Biochemist: The target is a DUF2283 domain-containing protein.

Its sequence is: MKEPYLEVTFRHGQPLAAYLYLPRQQGEKSRKTAKAGQGLIIDFGESGNPIGIEITAPSNVTADDINCVLVKLGLSRISNKELAPLHAA

The starting minibinder is: MTIWLDKIVSAERVADDGTEYVAVRMDFSADDGRSGTFSAYTDAATYEPASVIAMLRAEFEEYLQ

Predicted structure:
């Protein structure tokens, strides 16, 4: 996987949880996590690089909250339209 | 009958000719136990998730008939 992508899981029409997949080596698995506030959890792979962001409370976070985490990690921002499914109903 | 949207997976991609698009996959279920997965590709500039949801939901409804 070479580009970020977003997965949003719903329960009865409401966002339950989401995961932002970050670029990673094929088959790389989460080895360590760190809390980033707002229900966001950063997954780090075997290389020590960030490989994903768990979004445990999609209703409580904004695109800016997620992008702030990405910038702190040294990563490029993701467009609001790519993140828009977080609040799709 | 009630239809649920269970999952959206979306990614912004760049085609070989440089065109930016969004690839979207959605999982739906019905309360009678049936489910389906539907996909769409749309220009990134005009991507509106609510419109794509409505379109793919309608495809699932048609499949259920």
């Amino acid at each position: 996987m070479k580009e970020p992508y977003l997965e949003v899981t719903f329960r009865h029409g409401q966002p339950l949880a989401a995961y932002l997949y970050l670029p990673r080596q094929q088959g790389e698995k989460s080895r360590k996590t760190a809390k980033a506030g707002q229900g966001l959890i950063i997954d780090f792979g075997e290389s020590g690089n960030p490989i994903g962001i768990e979004i445990t409370a999609p209703s409580n976070v904004t695109a800016d909250d997620i992008n702030c985490v990405l910038v702190k990690l040294g990563l490029s921002r993701i467009s609001n339209k790519e993140l828009a499914p977080l609040h799709a109903a | 009958m009630t239809i649920w949207l269970d999952k959206i997976v979306s990614a912004e991609r760049v085609a070989d000719d440089g065109t930016e698009y969004v690839a979207v996959r959605m999982d739906f279920s019905a309360d009678d136990g049936r489910s389906g997965t539907f996909s769409a590709y749309t220009d990134a500039a005009t991507y509106e998730p609510a419109s794509v949801i409505a379109m793919l939901r309608a495809e699932f409804e048609e499949y259920l008939q």

Structural biologist: All the structures and binding effects we discuss are computed predictions, however plausible, and none is measured.

Biochemist: The first round mutates the binder from W to L at position 4. What happens?

Structural biologist: It comes out behind the starting design in the prediction. W4, on the binder's first strand, rests against the target's H12. The leucine variant cannot be placed reliably, so I can only infer that a broad ring suits that histidine better. The starting design remains our template, the best so far, on which each mutation is made.

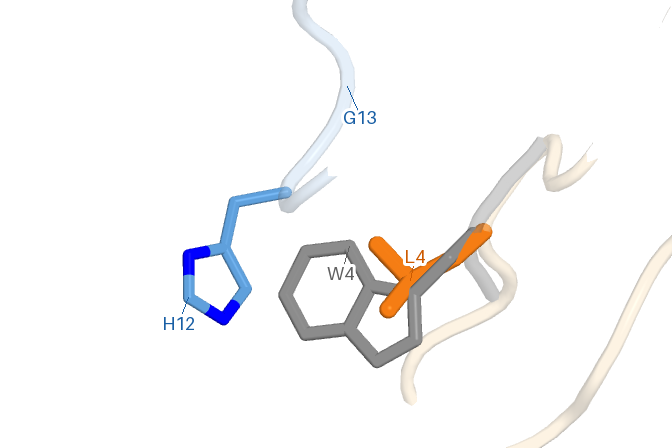
W to L at position 4 near target H12 and G13, with the old side chain gray, the new one orange and target residues blue. Only one of the repeated predictions is pictured each time, with dashes for its possible hydrogen bonds; the text counts only contacts that most of the models share.

Biochemist: What about A to V at position 44?

Structural biologist: The prediction puts it level with the template. Alanine in this binder loop only grazes the target's K81, and valine does no more, so alanine stays.

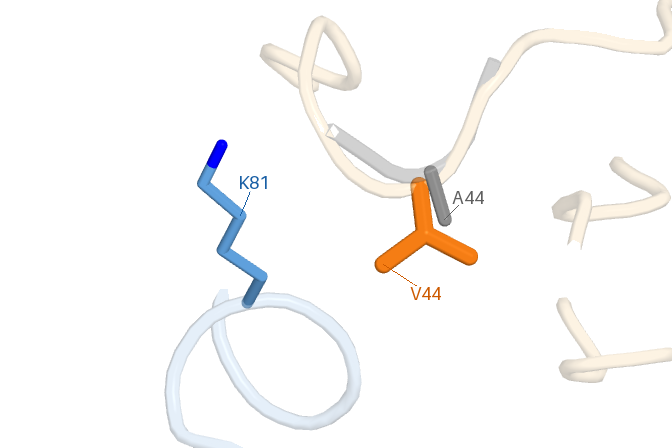
A to V at position 44, beside target K81.

Biochemist: Round three pairs S to M at position 10 with A to W at position 11.

Structural biologist: Together they come out behind. In the template's first strand, S10 forms a backbone hydrogen bond with target L6, and A11 lies against target Y5. The variant has no dependable modelled placement. The bulkier side chains may crowd the paired strands, but neither can be singled out.

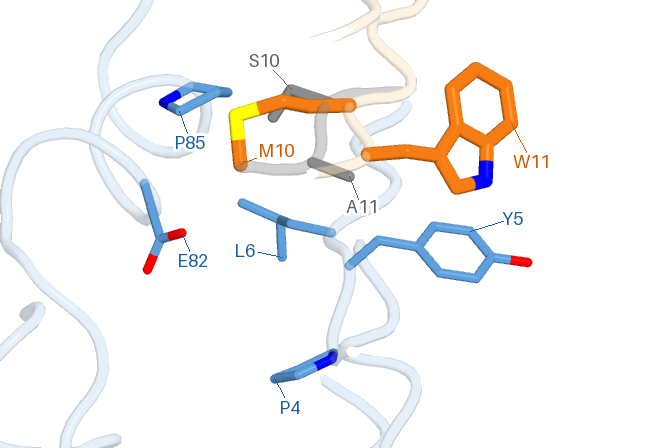
S to M at position 10 and A to W at position 11, with target P4, Y5, L6, E82 and P85.

Biochemist: And P to I at position 49?

Structural biologist: That comes out far ahead in the prediction and becomes the template. Position 49, in the binder's first helix, meets A84 and P85 of a target helix both before and after. With the partners unchanged, my inference is that isoleucine fits this nonpolar patch more fully. Replacing proline also frees the backbone, which may contribute.

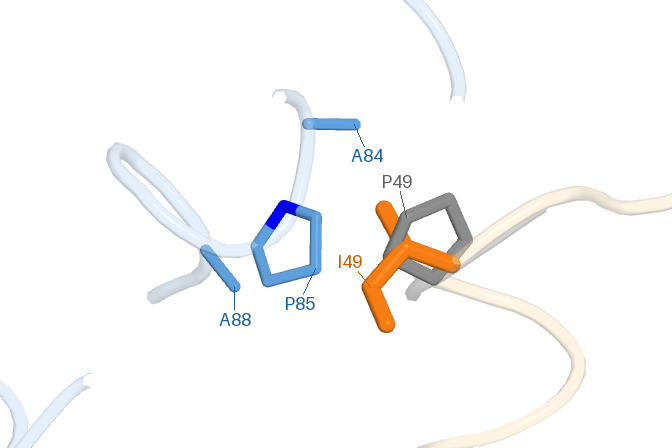
P to I at position 49, with target A84, P85 and A88.

Biochemist: How does A to L at position 11 fare?

Structural biologist: It falls behind the new template. Leucine touches target Y5 just as alanine does, and the binder's E12 gains contact with target E82. The contacts give no clear cause, though a preference for a small residue here would also fit the earlier tryptophan variant.

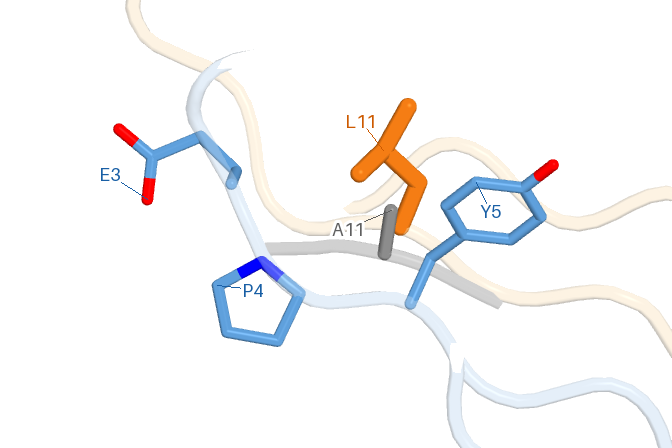
A to L at position 11, near target E3, P4 and Y5.

Biochemist: Next is L to Q at position 5.

Structural biologist: The prediction leaves it far behind. L5, on the binder's first strand, sits against the target's F10, and with glutamine the binding arrangement becomes uncertain. A polar amide is probably a poor substitute for hydrocarbon beside that aromatic ring.

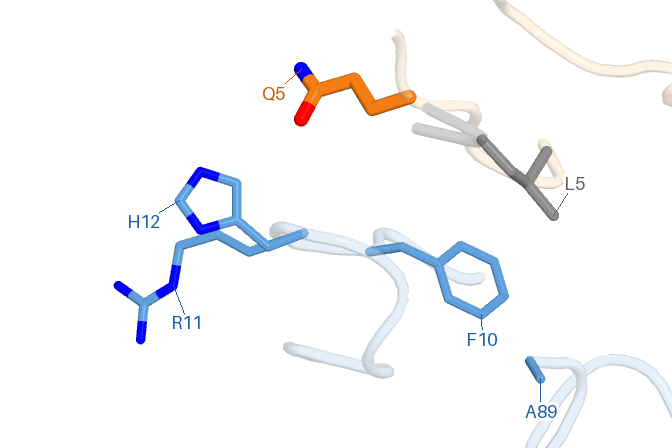
L to Q at position 5, overlaid on the earlier design's pose, with target F10, R11, H12 and A89.

Biochemist: What does A to L at position 44 do?

Structural biologist: It comes out about even. Where alanine only brushes target K81, leucine leans against it and makes a hydrogen bond to it through the binder's backbone. The added contact brings no predicted advantage, and the template keeps alanine.

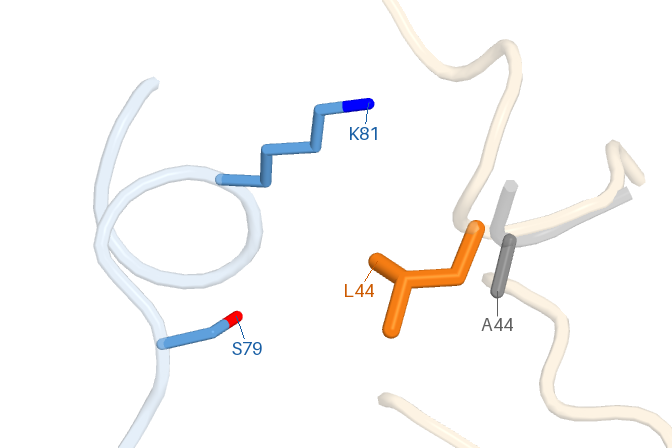
A to L at position 44, with target S79 and K81.

Biochemist: Round eight is R to Y at position 13.

Structural biologist: Again the prediction is level. Either side chain at this point on the first strand scarcely reaches the target's E3, which may be why the swap matters little. Binder E12 picks up contact with target E82, but the mutation is not kept.

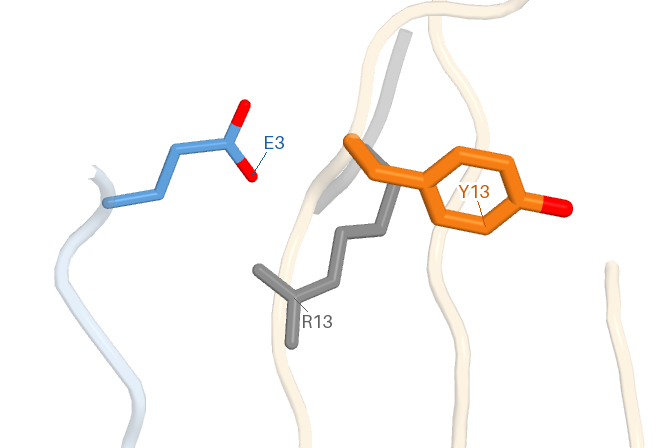
R to Y at position 13, beside target E3.

Biochemist: And I to L at position 8?

Structural biologist: Leucine comes out behind. Both residues make a backbone hydrogen bond with target V8 and nestle against target F10 and P85, so the contacts alone don't explain it. Isoleucine branches closer to the backbone, which generally favors strands, and its shape may fit this spot better.

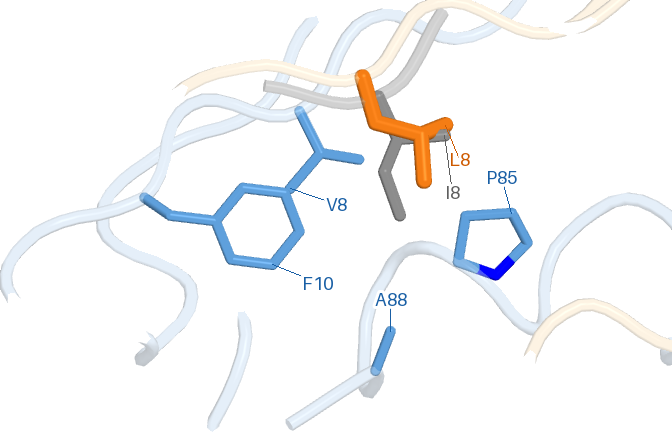
I to L at position 8, among target V8, F10, P85 and A88.

Biochemist: What happens with V to G at position 9?

Structural biologist: It comes out ahead in the prediction, so G9 joins I49 in the template. Valine on this strand presses against target Y5 and E7, whereas glycine only skims those two and L6. Binder K7 loses its salt bridge to target E7, while binder E12 gains contact with target E82. These changes don't readily explain the gain; perhaps removing the side chain lets the strands settle differently.

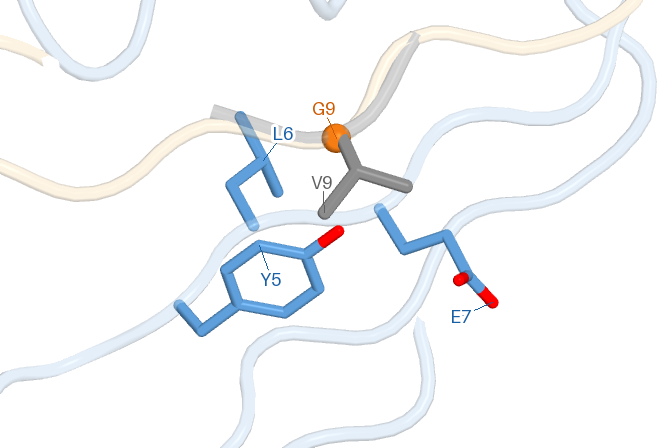
V to G at position 9, with target Y5, L6 and E7.

Biochemist: Then comes V to I at position 22.

Structural biologist: That one lands behind. Valine, on the binder's second strand, has no lasting contact with the target, and isoleucine just reaches target E82. The extra carbon might disturb the binder's own packing, but the cause is unclear.

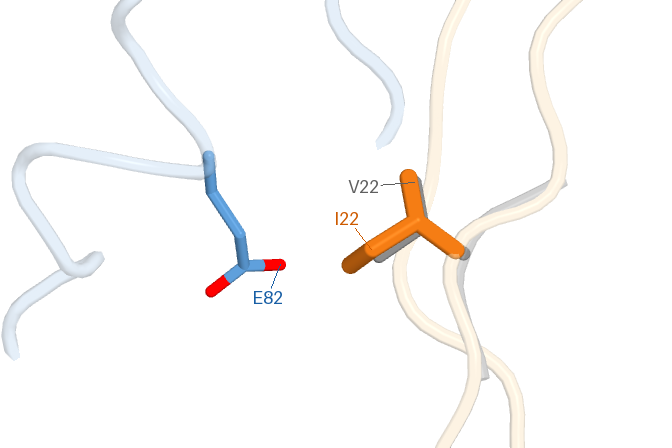
V to I at position 22, near target E82.

Biochemist: Round twelve combines K to Y at position 7 and I to L at position 49.

Structural biologist: The pair ties with the template in the prediction. On the first strand, tyrosine keeps lysine's contact with target E7 and adds hydrogen bonds to target Y5 and E7. Leucine covers target A84 and P85 as isoleucine does. The mutations could each be neutral or could cancel, and neither is carried forward.

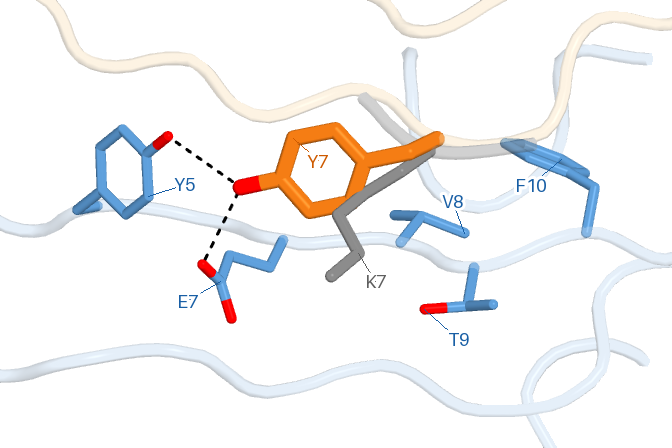
K to Y at position 7, with target Y5, E7, V8, T9 and F10.

Biochemist: How about D to Y at position 6?

Structural biologist: It comes out far behind. The backbone hydrogen bond to target F10 survives, but the neighboring binder residue L5 loses its contact with F10. As with the glutamine at position 5, this suggests that the leucine's fit against that ring matters, and that a mutation next door can upset it.

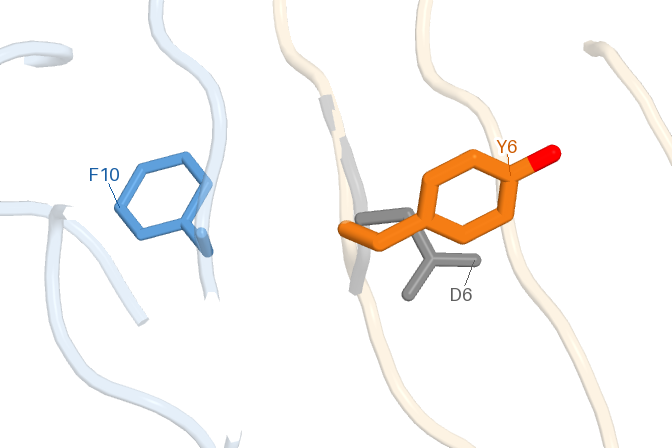
D to Y at position 6, beside target F10.

Biochemist: Now S to L at position 10, together with Y to E at position 47.

Structural biologist: In the prediction, this variant trails far behind. Leucine keeps the backbone bond to target L6 and adds contact with target E82 and P85. In the binder's loop, however, glutamate gives up tyrosine's contact with target K81, and binder E48 loses its salt bridge to that lysine. I suspect the losses around K81, though this round cannot separate the two mutations.

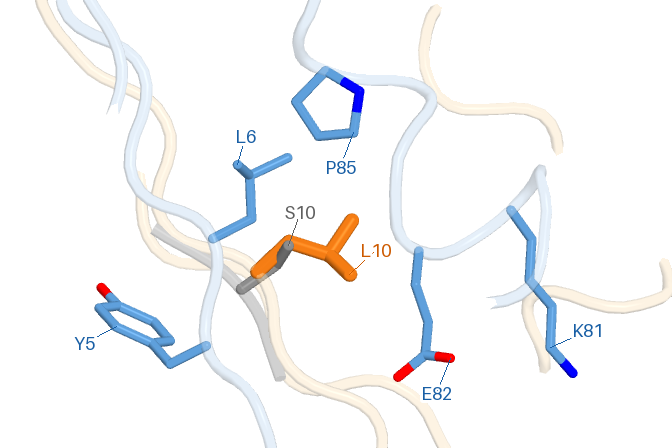
S to L at position 10, with target Y5, L6, K81, E82 and P85.

Biochemist: What of E to L at position 12 with R to E at position 25?

Structural biologist: They come out ahead, and both enter the template. Binder E12 holds a negative charge close to the target's negative E82; leucine keeps the contact without the charge, plausibly relieving repulsion. Position 25, on the second strand, has no consistent target contact either way. Target K81 also gains a hydrogen bond from the backbone of binder A44 and loses its salt bridge with binder E48. The predicted gain belongs to the pair.

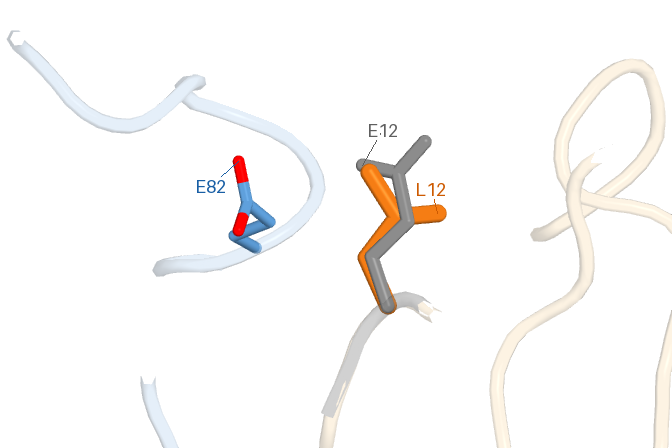
E to L at position 12, beside target E82.

Biochemist: Round sixteen is T to V at position 46.

Structural biologist: The prediction is essentially unchanged. Neither residue in this loop position steadily engages the target. Binder A45 loses its backbone hydrogen bond to target K81 at no evident cost, and threonine stays.

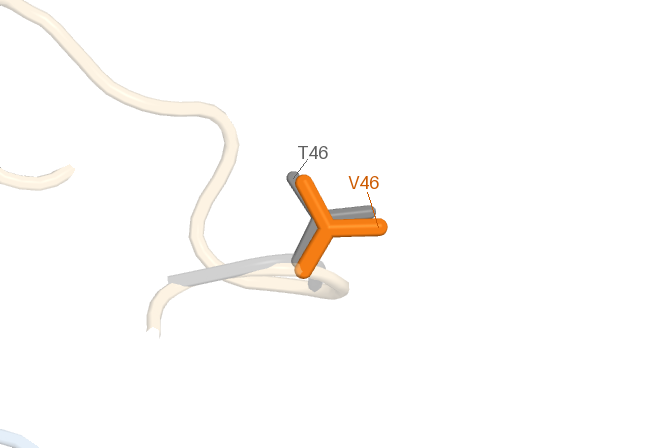
T to V at position 46, with no target residue near enough to draw.

Biochemist: And R to L at position 13?

Structural biologist: It comes out level, so arginine remains. In the current template, R13 lies against target E3 and forms a salt bridge with it. Leucine keeps the contact without the bridge, suggesting that this charge pair adds little to predicted binding.

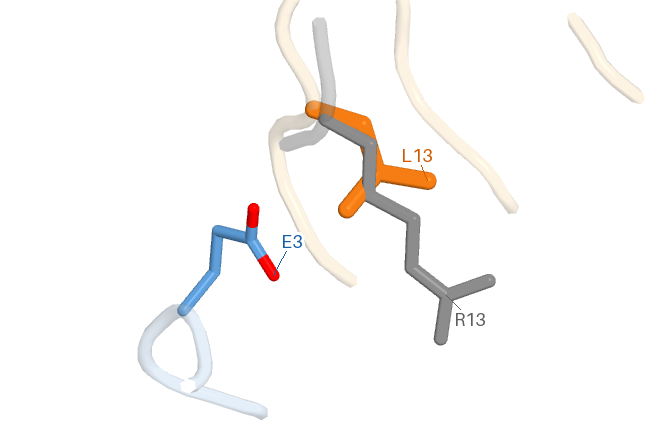
R to L at position 13, beside target E3.

Biochemist: What does Y to L at position 47 give?

Structural biologist: A variant far behind in the prediction. Leucine still touches target K81 and adds a backbone hydrogen bond to it, while binder S10 gains a hydrogen bond to the backbone of target E82. Meanwhile binder A44 loses its bond to K81, and binder R13 its packing against target E3. Tyrosine's flat ring may support the lysine's long chain in a way that neither leucine nor glutamate can.

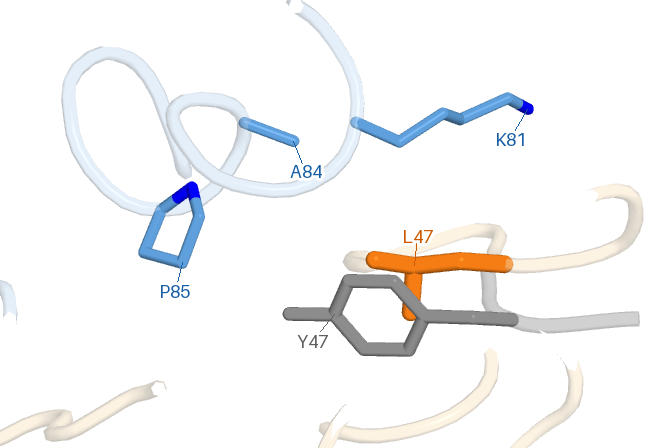
Y to L at position 47, with target K81, A84 and P85.

Biochemist: How does M to P at position 1 do?

Structural biologist: It comes out neither ahead nor behind, and is not kept. This end of the binder makes no sustained contact with the target with either residue.

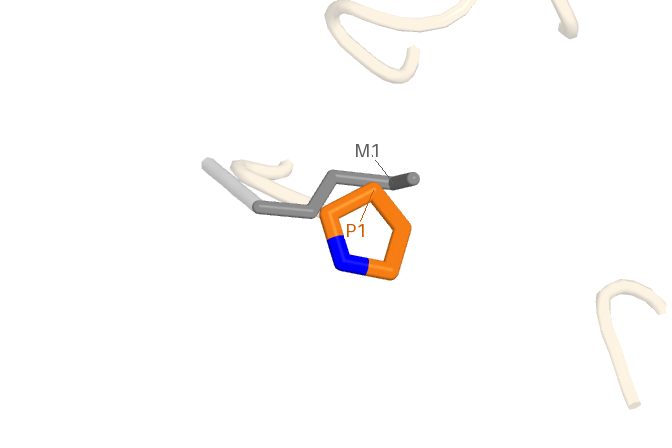
M to P at position 1, with no target residue close enough to show.

Biochemist: Which design is best overall?

Structural biologist: The one carrying P to I at position 49, V to G at position 9, E to L at position 12 and R to E at position 25. It comes out far ahead of the start in the prediction, with a confidently modelled interface.

Its sequence is: MTIWLDKIGSALRVADDGTEYVAVEMDFSADDGRSGTFSAYTDAATYEIASVIAMLRAEFEEYLQ

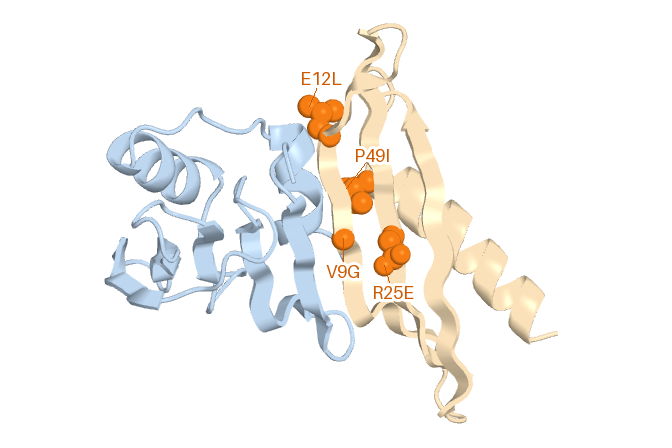
The whole final complex, with the target pale blue, the binder pale orange and side chains that differ from the start as orange spheres.

Biochemist: So what does this target want from a binder?

Structural biologist: The predictions favor a strand whose backbone at positions 6, 8 and 10 pairs with target F10, V8 and L6. Along it, they favor tryptophan at 4 against target H12, leucine at 5 against target F10, and isoleucine at 8 against target F10 and P85. Small residues suit 9 and 11. An uncharged leucine at 12 appears to suit target E82, although it is only seen together with glutamate at 25.

Against the target's helix, they favor tyrosine at binder position 47 beside K81, and a branched nonpolar residue such as isoleucine at 49, covering target A84, P85 and nearby A88. The swaps at binder positions 1, 13, 44 and 46 make little difference.

They argue against glutamine at 5, tyrosine at 6 and losing the ring at 47 most strongly, and also against leucine at 4 or 8 and extra bulk at 11 or 22. Added hydrogen bonds alone are no sign of better predicted binding here.